Reworking a minibinder against a flavodoxin-like protein, variant by variant

The target is a flavodoxin-like domain-containing protein from Candidatus Lokiarchaeota, and the sequence here may be only one domain of it. Every structure and every binding effect described below is predicted by computation, not measured.

Target sequence: MKKIWIIHNSMHGNSEKISQQLAEGLKDSYDVSVDSIKNISPEDIAKDEPYGLIIAVRIVAFGSDKEIRKFTNNLDKAITKPISKVAYFSTHALGWKKFFIKGMKKTLEKIGCVEEVCPEYLEVKMQGPEGPAVEGADAKIENFISTLKEFMK

The site on the target mixes positive charge with exposed rings. Lys66 and Arg69 sit on one helix, and Lys98, Phe99, Phe100, Lys102 and Lys106 lie on or near another. Between them run loops carrying Arg58, Ala61, Phe62, Ala93 and Leu94.

The binder is a minibinder of 86 residues, and the sequence below is the first reference, the design each variant is compared with until a better one replaces it.

Starting binder sequence: SEDEDEEDFDPEYDPEILPVYLEGIRIAEEVEGYLERGEPRRALRRLNIRIRELYRRAKTPRQKRYIMLSYRNLKRIIEDEEAEMQ

Folding the sequences together gives this model.
Amino acid sequence: MKKIWIIHNSMHGNSEKISQQLAEGLKDSYDVSVDSIKNISPEDIAKDEPYGLIIAVRIVAFGSDKEIRKFTNNLDKAITKPISKVAYFSTHALGWKKFFIKGMKKTLEKIGCVEEVCPEYLEVKMQGPEGPAVEGADAKIENFISTLKEFMK
Amino acid sequence: SEDEDEEDFDPEYDPEILPVYLEGIRIAEEVEGYLERGEPRRALRRLNIRIRELYRRAKTPRQKRYIMLSYRNLKRIIEDEEAEMQ
Repeated sequence: MKKIWIIHNSMHGNSEKISQQLAEGLKDSYDVSVDSIKNISPEDIAKDEPYGLIIAVRIVAFGSDKEIRKFTNNLDKAITKPISKVAYFSTHALGWKKFFIKGMKKTLEKIGCVEEVCPEYLEVKMQGPEGPAVEGADAKIENFISTLKEFMK
Repeated sequence: SEDEDEEDFDPEYDPEILPVYLEGIRIAEEVEGYLERGEPRRALRRLNIRIRELYRRAKTPRQKRYIMLSYRNLKRIIEDEEAEMQ
């Protein structure tokens, strides 16, 4: 099975929980690993030569999480084989704003040796710091899993 | 670089930052409205005015740094949208 890494910088468990939901939905088709960028190095991921990479991006000051940007920049320096498939998701407590998120996605797409980025960006609204996600989030996540399976063929 | 001065924190749950974060949301909503109407130059003028006002009211250096990061990111969004319209 092709290797997928899912990475996050979760501070309250929300991004990690959703990362595990995505991994559970993909595990029948892919060899999926999940970890925090605080626990795994860019060099360790590069050695795996993953087919796909899914990145949880925390939103800070209307932009991407600094530590995720730093991690992905270092990953770009460490890989010798481009990652074929990349996708992104975020959790947030604010309303999702299309131009705000479009701009953030555009900035993230400038990072690294990546052959193709998933056109769909998953955003999940949280009710509080430790969740739960708003009603309907599980269906939204299931739809994204289906999108990812089609994207990663 | 400027990225090295950024904190790794969650603004939604930081008592010092939360007030300026909430005002930043209101600013971002106004900016989005102008972008949806195809008015990126007006969005930028409004951003500059609103950020200057928020910066003047900021009470701590940490709040000021957060406001400037917010400004930089929102400005980039506006400029990217303007470029796509051309």

Its acidic N-terminal loop lies along the target's Lys66, Arg69 and Arg58. Its first and third helices cover Phe62 and Phe99, and acidic residues near the end of the third helix face Lys102 and Lys106.

The first variant is D8Y+N73G, with one edit in the N-terminal loop and one in the third helix. It is predicted to leave this binder much less able to bind the target. In the reference, Asp8 forms salt bridges with the target's Lys38 and Arg58 and a hydrogen bond with Asn9, while the side chain of Asn73 hydrogen-bonds to the backbone of Ala61. Tyr8 still packs against Asn9, Met11, Arg58 and Glu67 but carries no charge, and Gly73 has only faint contact left. Losing these polar partners probably hurts, though the pair doesn't show which loss matters more. The reference stays.

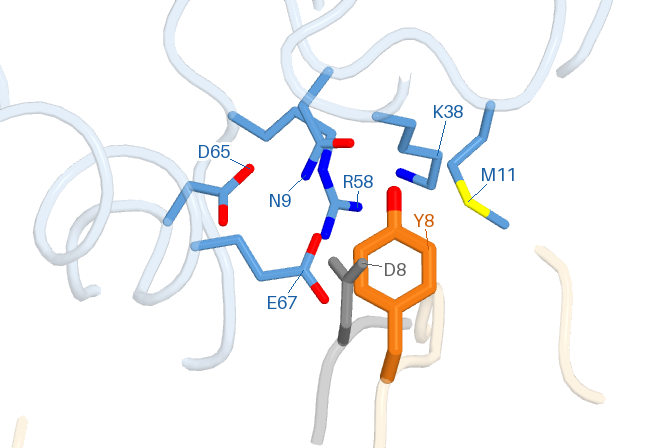
D8Y beside the target's Asn9, Met11, Lys38, Arg58, Asp65 and Glu67, with the old side chain in gray, the new one in orange and the target's residues in blue. Only one of the repeated predictions is pictured each time, with dashes for its possible hydrogen bonds; the text counts only contacts that most of the models share.

Next comes D8E+L69M, which keeps the acid at position 8 but lengthens it, and swaps one greasy side chain for another in the third helix. Predicted consequence of D8E+L69M: weakened binding. Glu8 keeps both salt bridges and the bond to Asn9, losing only its packing on Glu67, and Met69 still rests on Ala61. Elsewhere, the binder's Glu6 loses its salt bridge with Arg69. The contacts at the edited positions don't explain the drop, and the reference is unchanged.

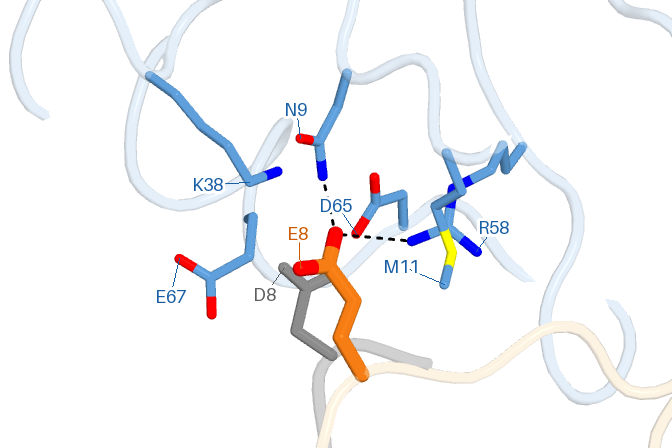
D8E beside the target's Asn9, Met11, Lys38, Arg58, Asp65 and Glu67.

The variant L35V+N73M trims a side chain in the first helix and replaces the amide of Asn73 with a longer, nonpolar chain. Predicted standing of the set L35V+N73M against the reference: far below it. Val35 still packs on the target's Phe99, as Leu35 does. Met73 touches Ala61 but loses the hydrogen bond to its backbone, along with the packing on Phe62 and Gly63. A nonpolar chain can't replace that bond, which may explain part of the loss. The reference remains in place.

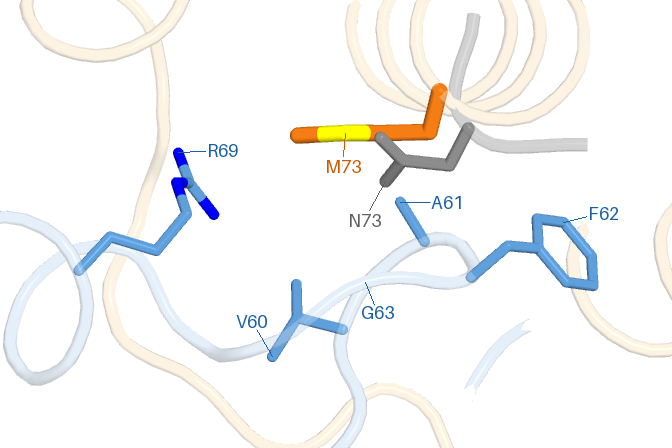
N73M beside the target's Val60, Ala61, Phe62, Gly63 and Arg69.

D3I+E81R removes one acid from the loop and reverses the charge at another near the end of the third helix. As far as binding the target goes, D3I+E81R is predicted to be detrimental. Asp3 forms a salt bridge with the target's Arg69, whereas Ile3 only packs on Lys66. Glu81 pairs with Lys102 and packs on Phe99, whereas Arg81 sits close to Lys102 with the same charge. Repulsion there is a likely contributor, but the edits aren't separated. The reference carries on.

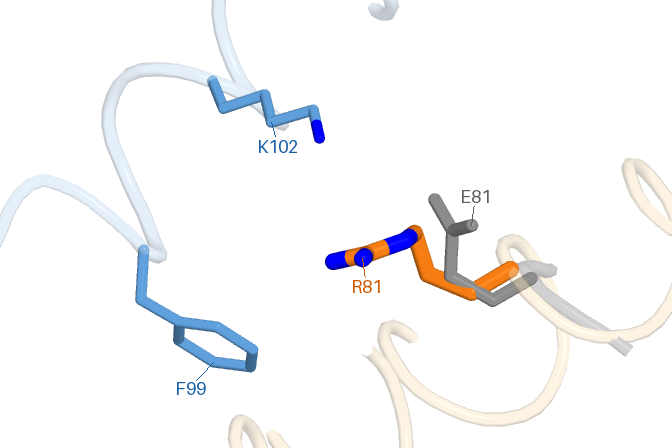
E81R beside the target's Phe99 and Lys102, with the old binder laid onto the new pose.

Y13F is a single edit in the loop that removes only a hydroxyl group. If Y13F is introduced, the predicted verdict for binding is no real change. Tyr13 packs on the target's His12, Gly128 and Pro129 and hydrogen-bonds to the backbone of Gly128. Phe13 gives up that bond and the contact with His12, but keeps the other packing and adds Ala93. The hydroxyl's bond therefore seems to be worth little here. With no gain, the reference is kept.

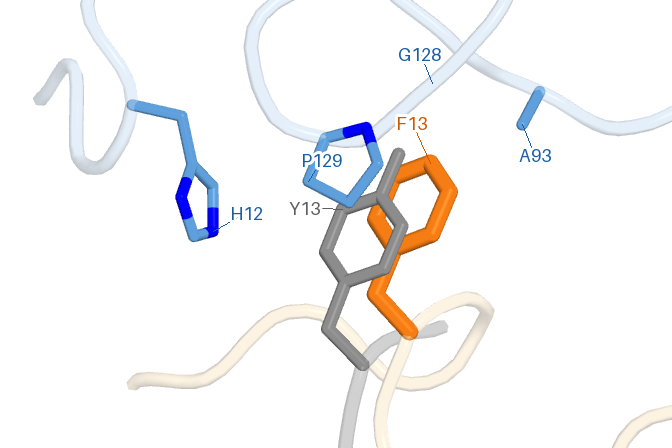
Y13F beside the target's His12, Ala93, Gly128 and Pro129.

I25V+A28I changes two neighboring positions in the first helix, shortening one side chain and enlarging the other. Should I25V+A28I be adopted, the target is predicted to be held more weakly. Both original residues pack on the target's Phe62. Val25 and Ile28 still do, and Ile28 adds Trp96. The contact pattern looks intact or even richer, so it doesn't account for the loss. The reference stands.

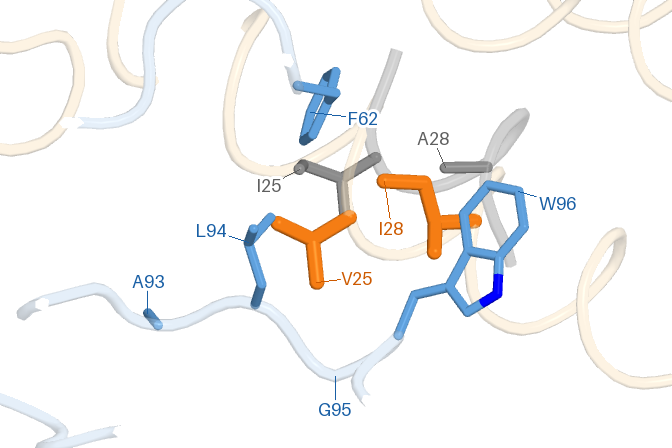
I25V and A28I beside the target's Phe62, Ala93, Leu94, Gly95 and Trp96.

E6A+E81A cuts two acids back to a methyl group, one in the loop and one in the third helix. This variant is thought, on prediction alone, to leave the binder less able to bind the target. Glu6 packs on the target's Lys66 and pairs with Arg69; Ala6 keeps only a hydrogen bond from its own backbone to Lys66. Ala81 still packs on Phe99 but loses the salt bridge with Lys102. Removing negative charge beside a basic surface plausibly costs affinity, without showing which site costs more. The reference holds.

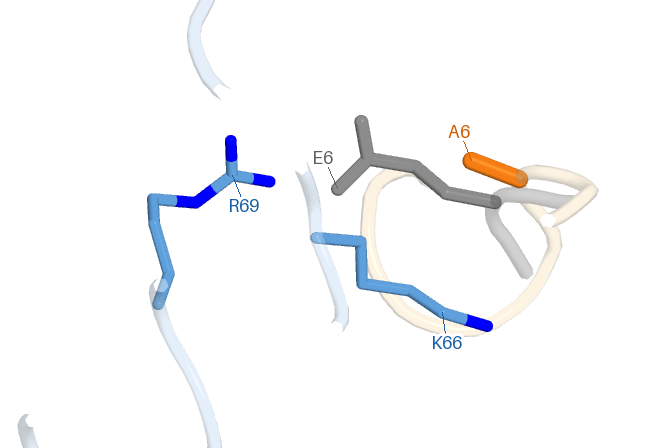
E6A beside the target's Lys66 and Arg69.

F9E+I25W puts an acid in the loop and a large aromatic ring in the first helix. Predicted consequence of F9E+I25W: weakened binding. Phe9 hydrogen-bonds through its backbone to the target's Arg58, and Glu9 barely reaches that residue. Trp25 spreads over Phe62, His92, Leu94, Gly95 and Trp96, far more than Ile25 covers. Meanwhile Glu6 loses its hold on Lys66 and Arg69. The wider packing apparently doesn't repay what the loop gives up. The reference is retained.

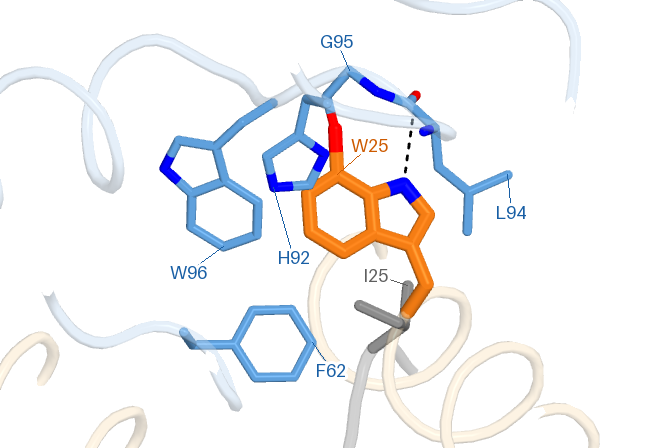
I25W beside the target's Phe62, His92, Leu94, Gly95 and Trp96.

I25L revisits the same position alone, with a side chain of equal size but different branching. Predicted standing of I25L against the reference: it outperforms it. Ile25 packs on the target's Phe62; Leu25 packs on both Phe62 and Phe100. The binder's Val31 also gains packing on Phe99, while Asn73 loses Gly63. The change of shape probably lets the chain serve two rings at once. I25L is carried forward in the new reference.

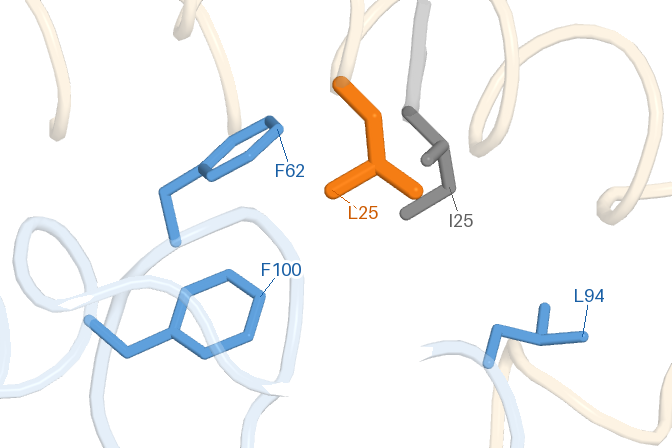
I25L beside the target's Phe62, Leu94 and Phe100.

E12K+V31M reverses a charge in the loop and lengthens a side chain in the first helix. For binding the target, E12K+V31M is predicted to be strongly detrimental. In this reference, the side chain of Glu12 hydrogen-bonds to the backbone of the target's Ala93 and Leu94 and packs on both and on His92. Lys12 finds no lasting partner. Met31 moves from Phe99 to Trp96, the whole binder shifts, and Asp3 and Glu6 lose contacts with Lys66 and Arg69. Lysine seems a poor substitute for the acid, though the edits came together. The reference is not replaced.

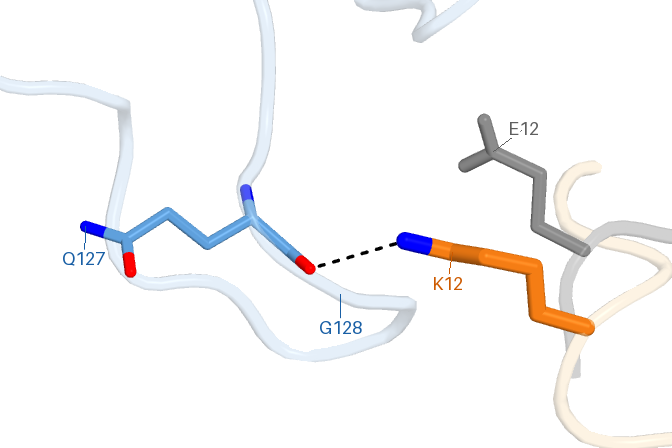
E12K beside the target's Gln127 and Gly128, with the old binder laid onto the new pose.

Y21I+S70P removes a ring from the first helix and places a proline in the third. If Y21I+S70P is introduced, the predicted verdict is severe impairment. Tyr21 packs on the target's Leu94, but Ile21 turns to Phe62. Pro70 still packs on Phe62, as Ser70 does. Even so, the binder shifts and the loop contacts of Asp3 and Glu6 with Lys66 and Arg69 suffer. Proline tends to disturb helices, which may contribute. The reference survives.

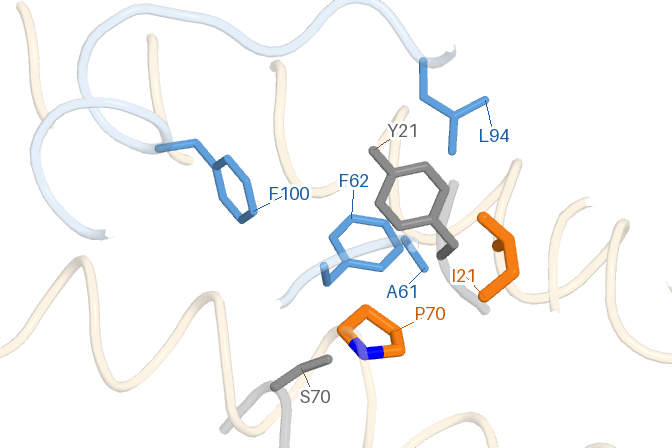
Y21I and S70P beside the target's Ala61, Phe62, Leu94 and Phe100.

E6I+D10F makes two acidic loop positions hydrophobic. Should E6I+D10F be adopted, the target is predicted to be held far more weakly. Glu6 has packing and a backbone hydrogen bond to the target's Lys66 plus a salt bridge with Arg69; Ile6 keeps none of these. Asp10 has little contact, while Phe10 packs on His92, Ala93, Met126, Gly128 and Pro129. The binder shifts as well. New greasy contact evidently doesn't offset the damage, perhaps because the charged anchor is gone. The reference is untouched.

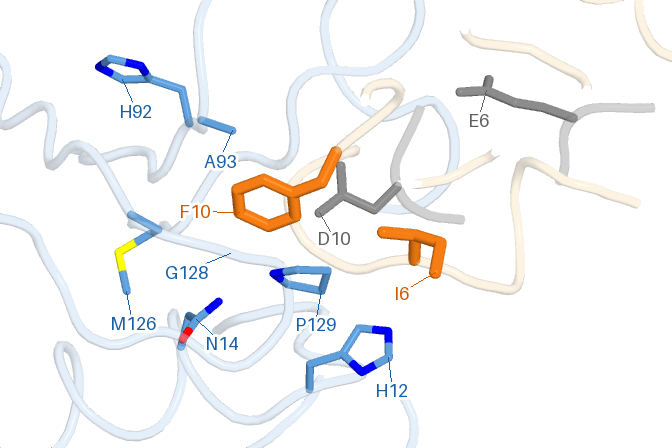
E6I and D10F beside the target's His12, Asn14, His92, Ala93, Met126, Gly128 and Pro129, with the old binder laid onto the new pose.

P11A+Y13S shrinks two neighboring loop residues. This variant is predicted to leave the binder better able to bind the target. Pro11 packs on the target's Val60, and Ala11 makes no lasting contact. Tyr13 packs on His12, Ala93, Gly128 and Pro129; Ser13 has only a hydrogen bond with His12. In the first helix, Tyr21 gains Phe62 and Leu25 gains Leu94, while Asp8 loses several contacts. Smaller side chains may let the helix settle better, but the local contacts alone don't explain the gain. Both edits join the reference.

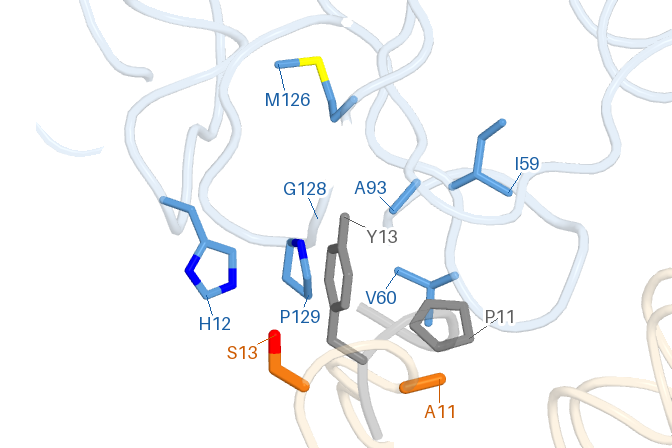
P11A and Y13S beside the target's His12, Ile59, Val60, Ala93, Met126, Gly128 and Pro129.

E29D+L35V shortens two side chains in the first helix, one acidic and one greasy. Predicted consequence of E29D+L35V: strengthened binding. Glu29 has no lasting contact in this reference, while Asp29 packs on the target's Lys97 and forms a salt bridge with it. Val35 keeps Leu35's packing on Phe99. Nearby, the side chain of Glu32 gains a hydrogen bond to the backbone of Phe99. The new charge pair is a plausible source of the gain, but it isn't isolated from L35V. Both edits enter the reference.

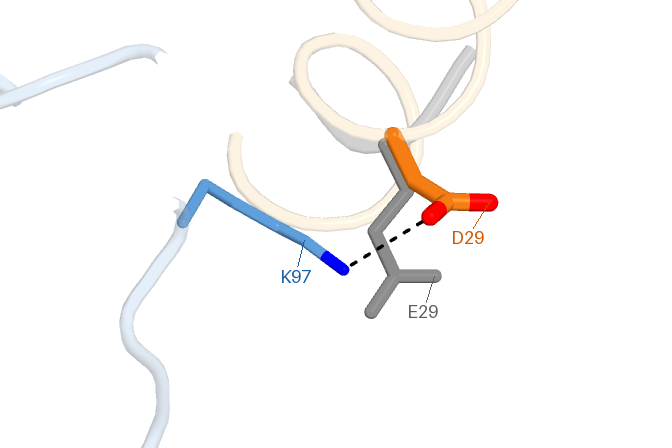
E29D beside the target's Lys97.

E6D+E12D keeps both loop charges but shortens each side chain. Predicted standing of E6D+E12D against the reference: far below it. Asp6 barely reaches the target's Lys66 and loses the salt bridge with Arg69. Asp12 packs only on Pro129, giving up Ala93, Leu94 and the hydrogen bonds to their backbone. Charge alone seems insufficient when the side chain is too short to reach. The reference persists.

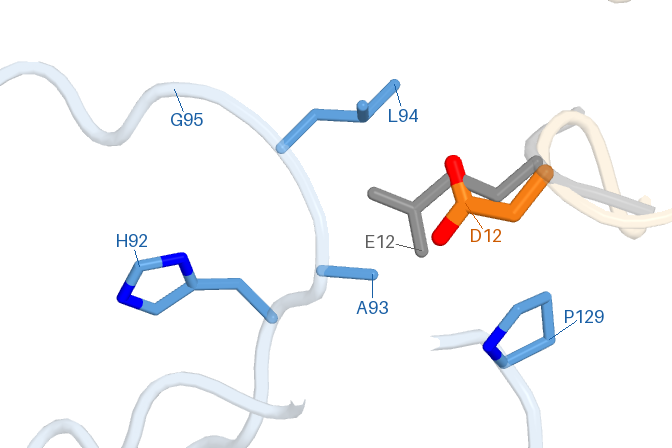
E12D beside the target's His92, Ala93, Leu94, Gly95 and Pro129.

L74F is a single edit in the third helix, placing an aromatic ring where leucine sits. For binding the target, L74F is predicted to be detrimental. Both side chains pack on the target's Phe62 and Phe99; elsewhere, Glu32 loses its packing on Lys97. The larger ring may fit this spot less comfortably, although the contacts don't show it directly. Leucine stays in the reference.

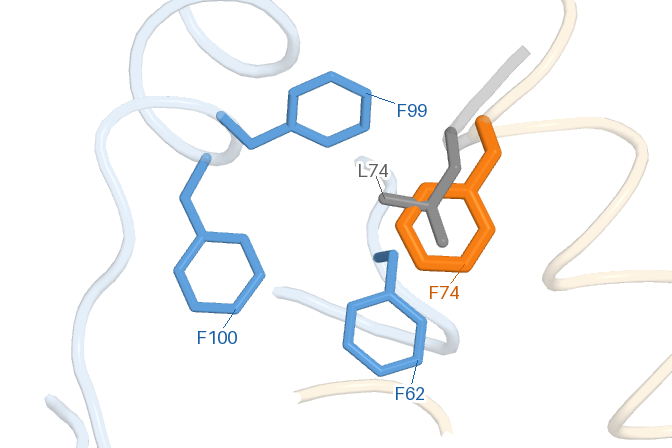
L74F beside the target's Phe62, Phe99 and Phe100.

D80K, also alone, reverses a charge toward the end of the third helix. If D80K is introduced, the predicted verdict for binding is impairment. Asp80 packs on the target's Lys106 and forms a salt bridge with it. Lys80 loses both and only grazes Thr107. A positive side chain is an unlikely match for this lysine-rich patch. The reference keeps its aspartate.

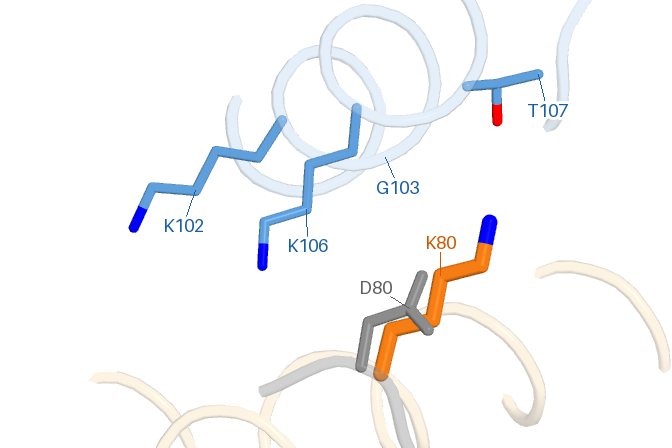
D80K beside the target's Lys102, Gly103, Lys106 and Thr107.

D3T+E12F takes the charge from two loop positions. Should D3T+E12F be adopted, the target is predicted to be held far more weakly. Thr3 loses Asp3's salt bridge with the target's Arg69. Phe12 packs on Ala93, Leu94, Gly128 and Pro129 but can't form Glu12's hydrogen bonds to the backbone of Ala93 and Leu94. Packing seems unable to stand in for these polar contacts, though the two losses can't be weighed separately. The reference is kept.

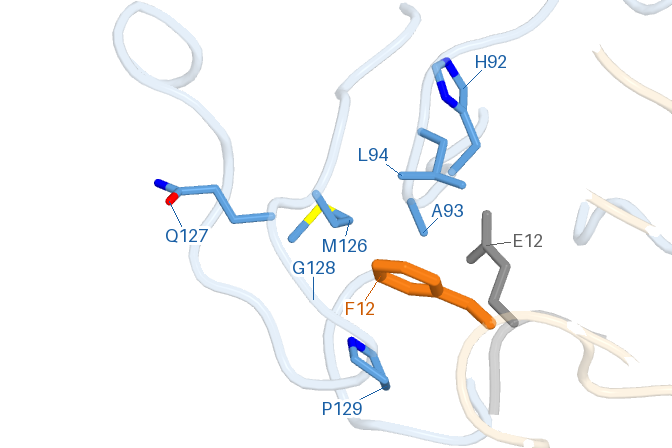
E12F beside the target's His92, Ala93, Leu94, Met126, Gln127, Gly128 and Pro129.

E4K+D29M reverses a loop charge and replaces the acid facing Lys97. This variant is predicted to leave the binder less able to bind the target. Glu4 barely meets the target's Lys66, while Lys4 hydrogen-bonds to it through its backbone. Met29 still packs on Lys97 but loses Asp29's salt bridge. Losing negative charge near these basic residues is a reasonable explanation, shared between the two edits. The reference is final.

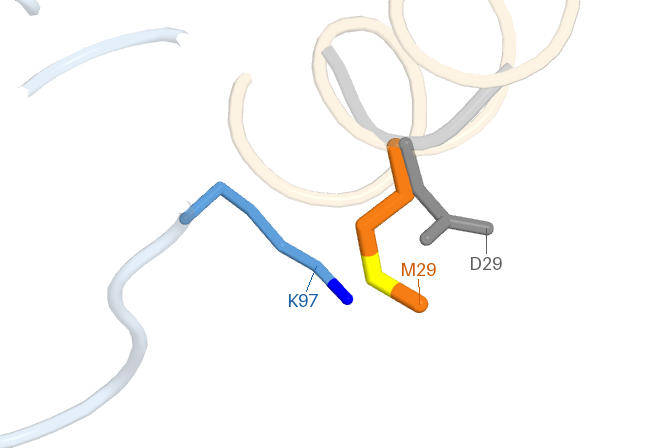
D29M beside the target's Lys97.

The best design is therefore the reference carrying P11A+Y13S+I25L+E29D+L35V, predicted to bind far better than the starting binder.

Final binder sequence: SEDEDEEDFDAESDPEILPVYLEGLRIADEVEGYVERGEPRRALRRLNIRIRELYRRAKTPRQKRYIMLSYRNLKRIIEDEEAEMQ

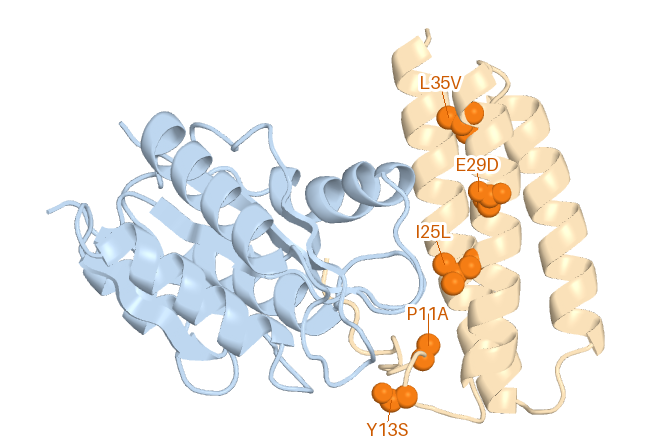
The final complex, with the target in pale blue, the binder in pale orange and the side chains that differ from the start as orange spheres.

What this target wants, so far as the predictions go, is acids with the right reach around a well-fitted greasy core. In the loop, they favor Glu6 for Lys66 and Arg69, and Glu12 for the backbone of Ala93 and Leu94. Shorter, uncharged or, at position 12, positive replacements all fare worse, though always alongside another edit. Asp3 and Asp8 also look worth keeping, with the same caution. Position 13 is more forgiving: losing the hydroxyl alone changes little, and serine does well together with P11A.

On the first helix, the clearest lesson is Leu25, which improves predicted binding by itself beside Phe62. Valine and tryptophan there appear only in weaker pairs. Asp29 suits Lys97, and Val35 is acceptable against Phe99, but their shared gain can't be divided.

On the third helix, the predictions favor Leu74 over phenylalanine and Asp80 over lysine, each tested alone. They also lean toward Asn73 for its bonds to the loop backbone and Glu81 for Lys102. The things to avoid are positive charge facing the target's lysines, acids too short to reach their partners, and added greasy bulk that costs the loop its polar contacts.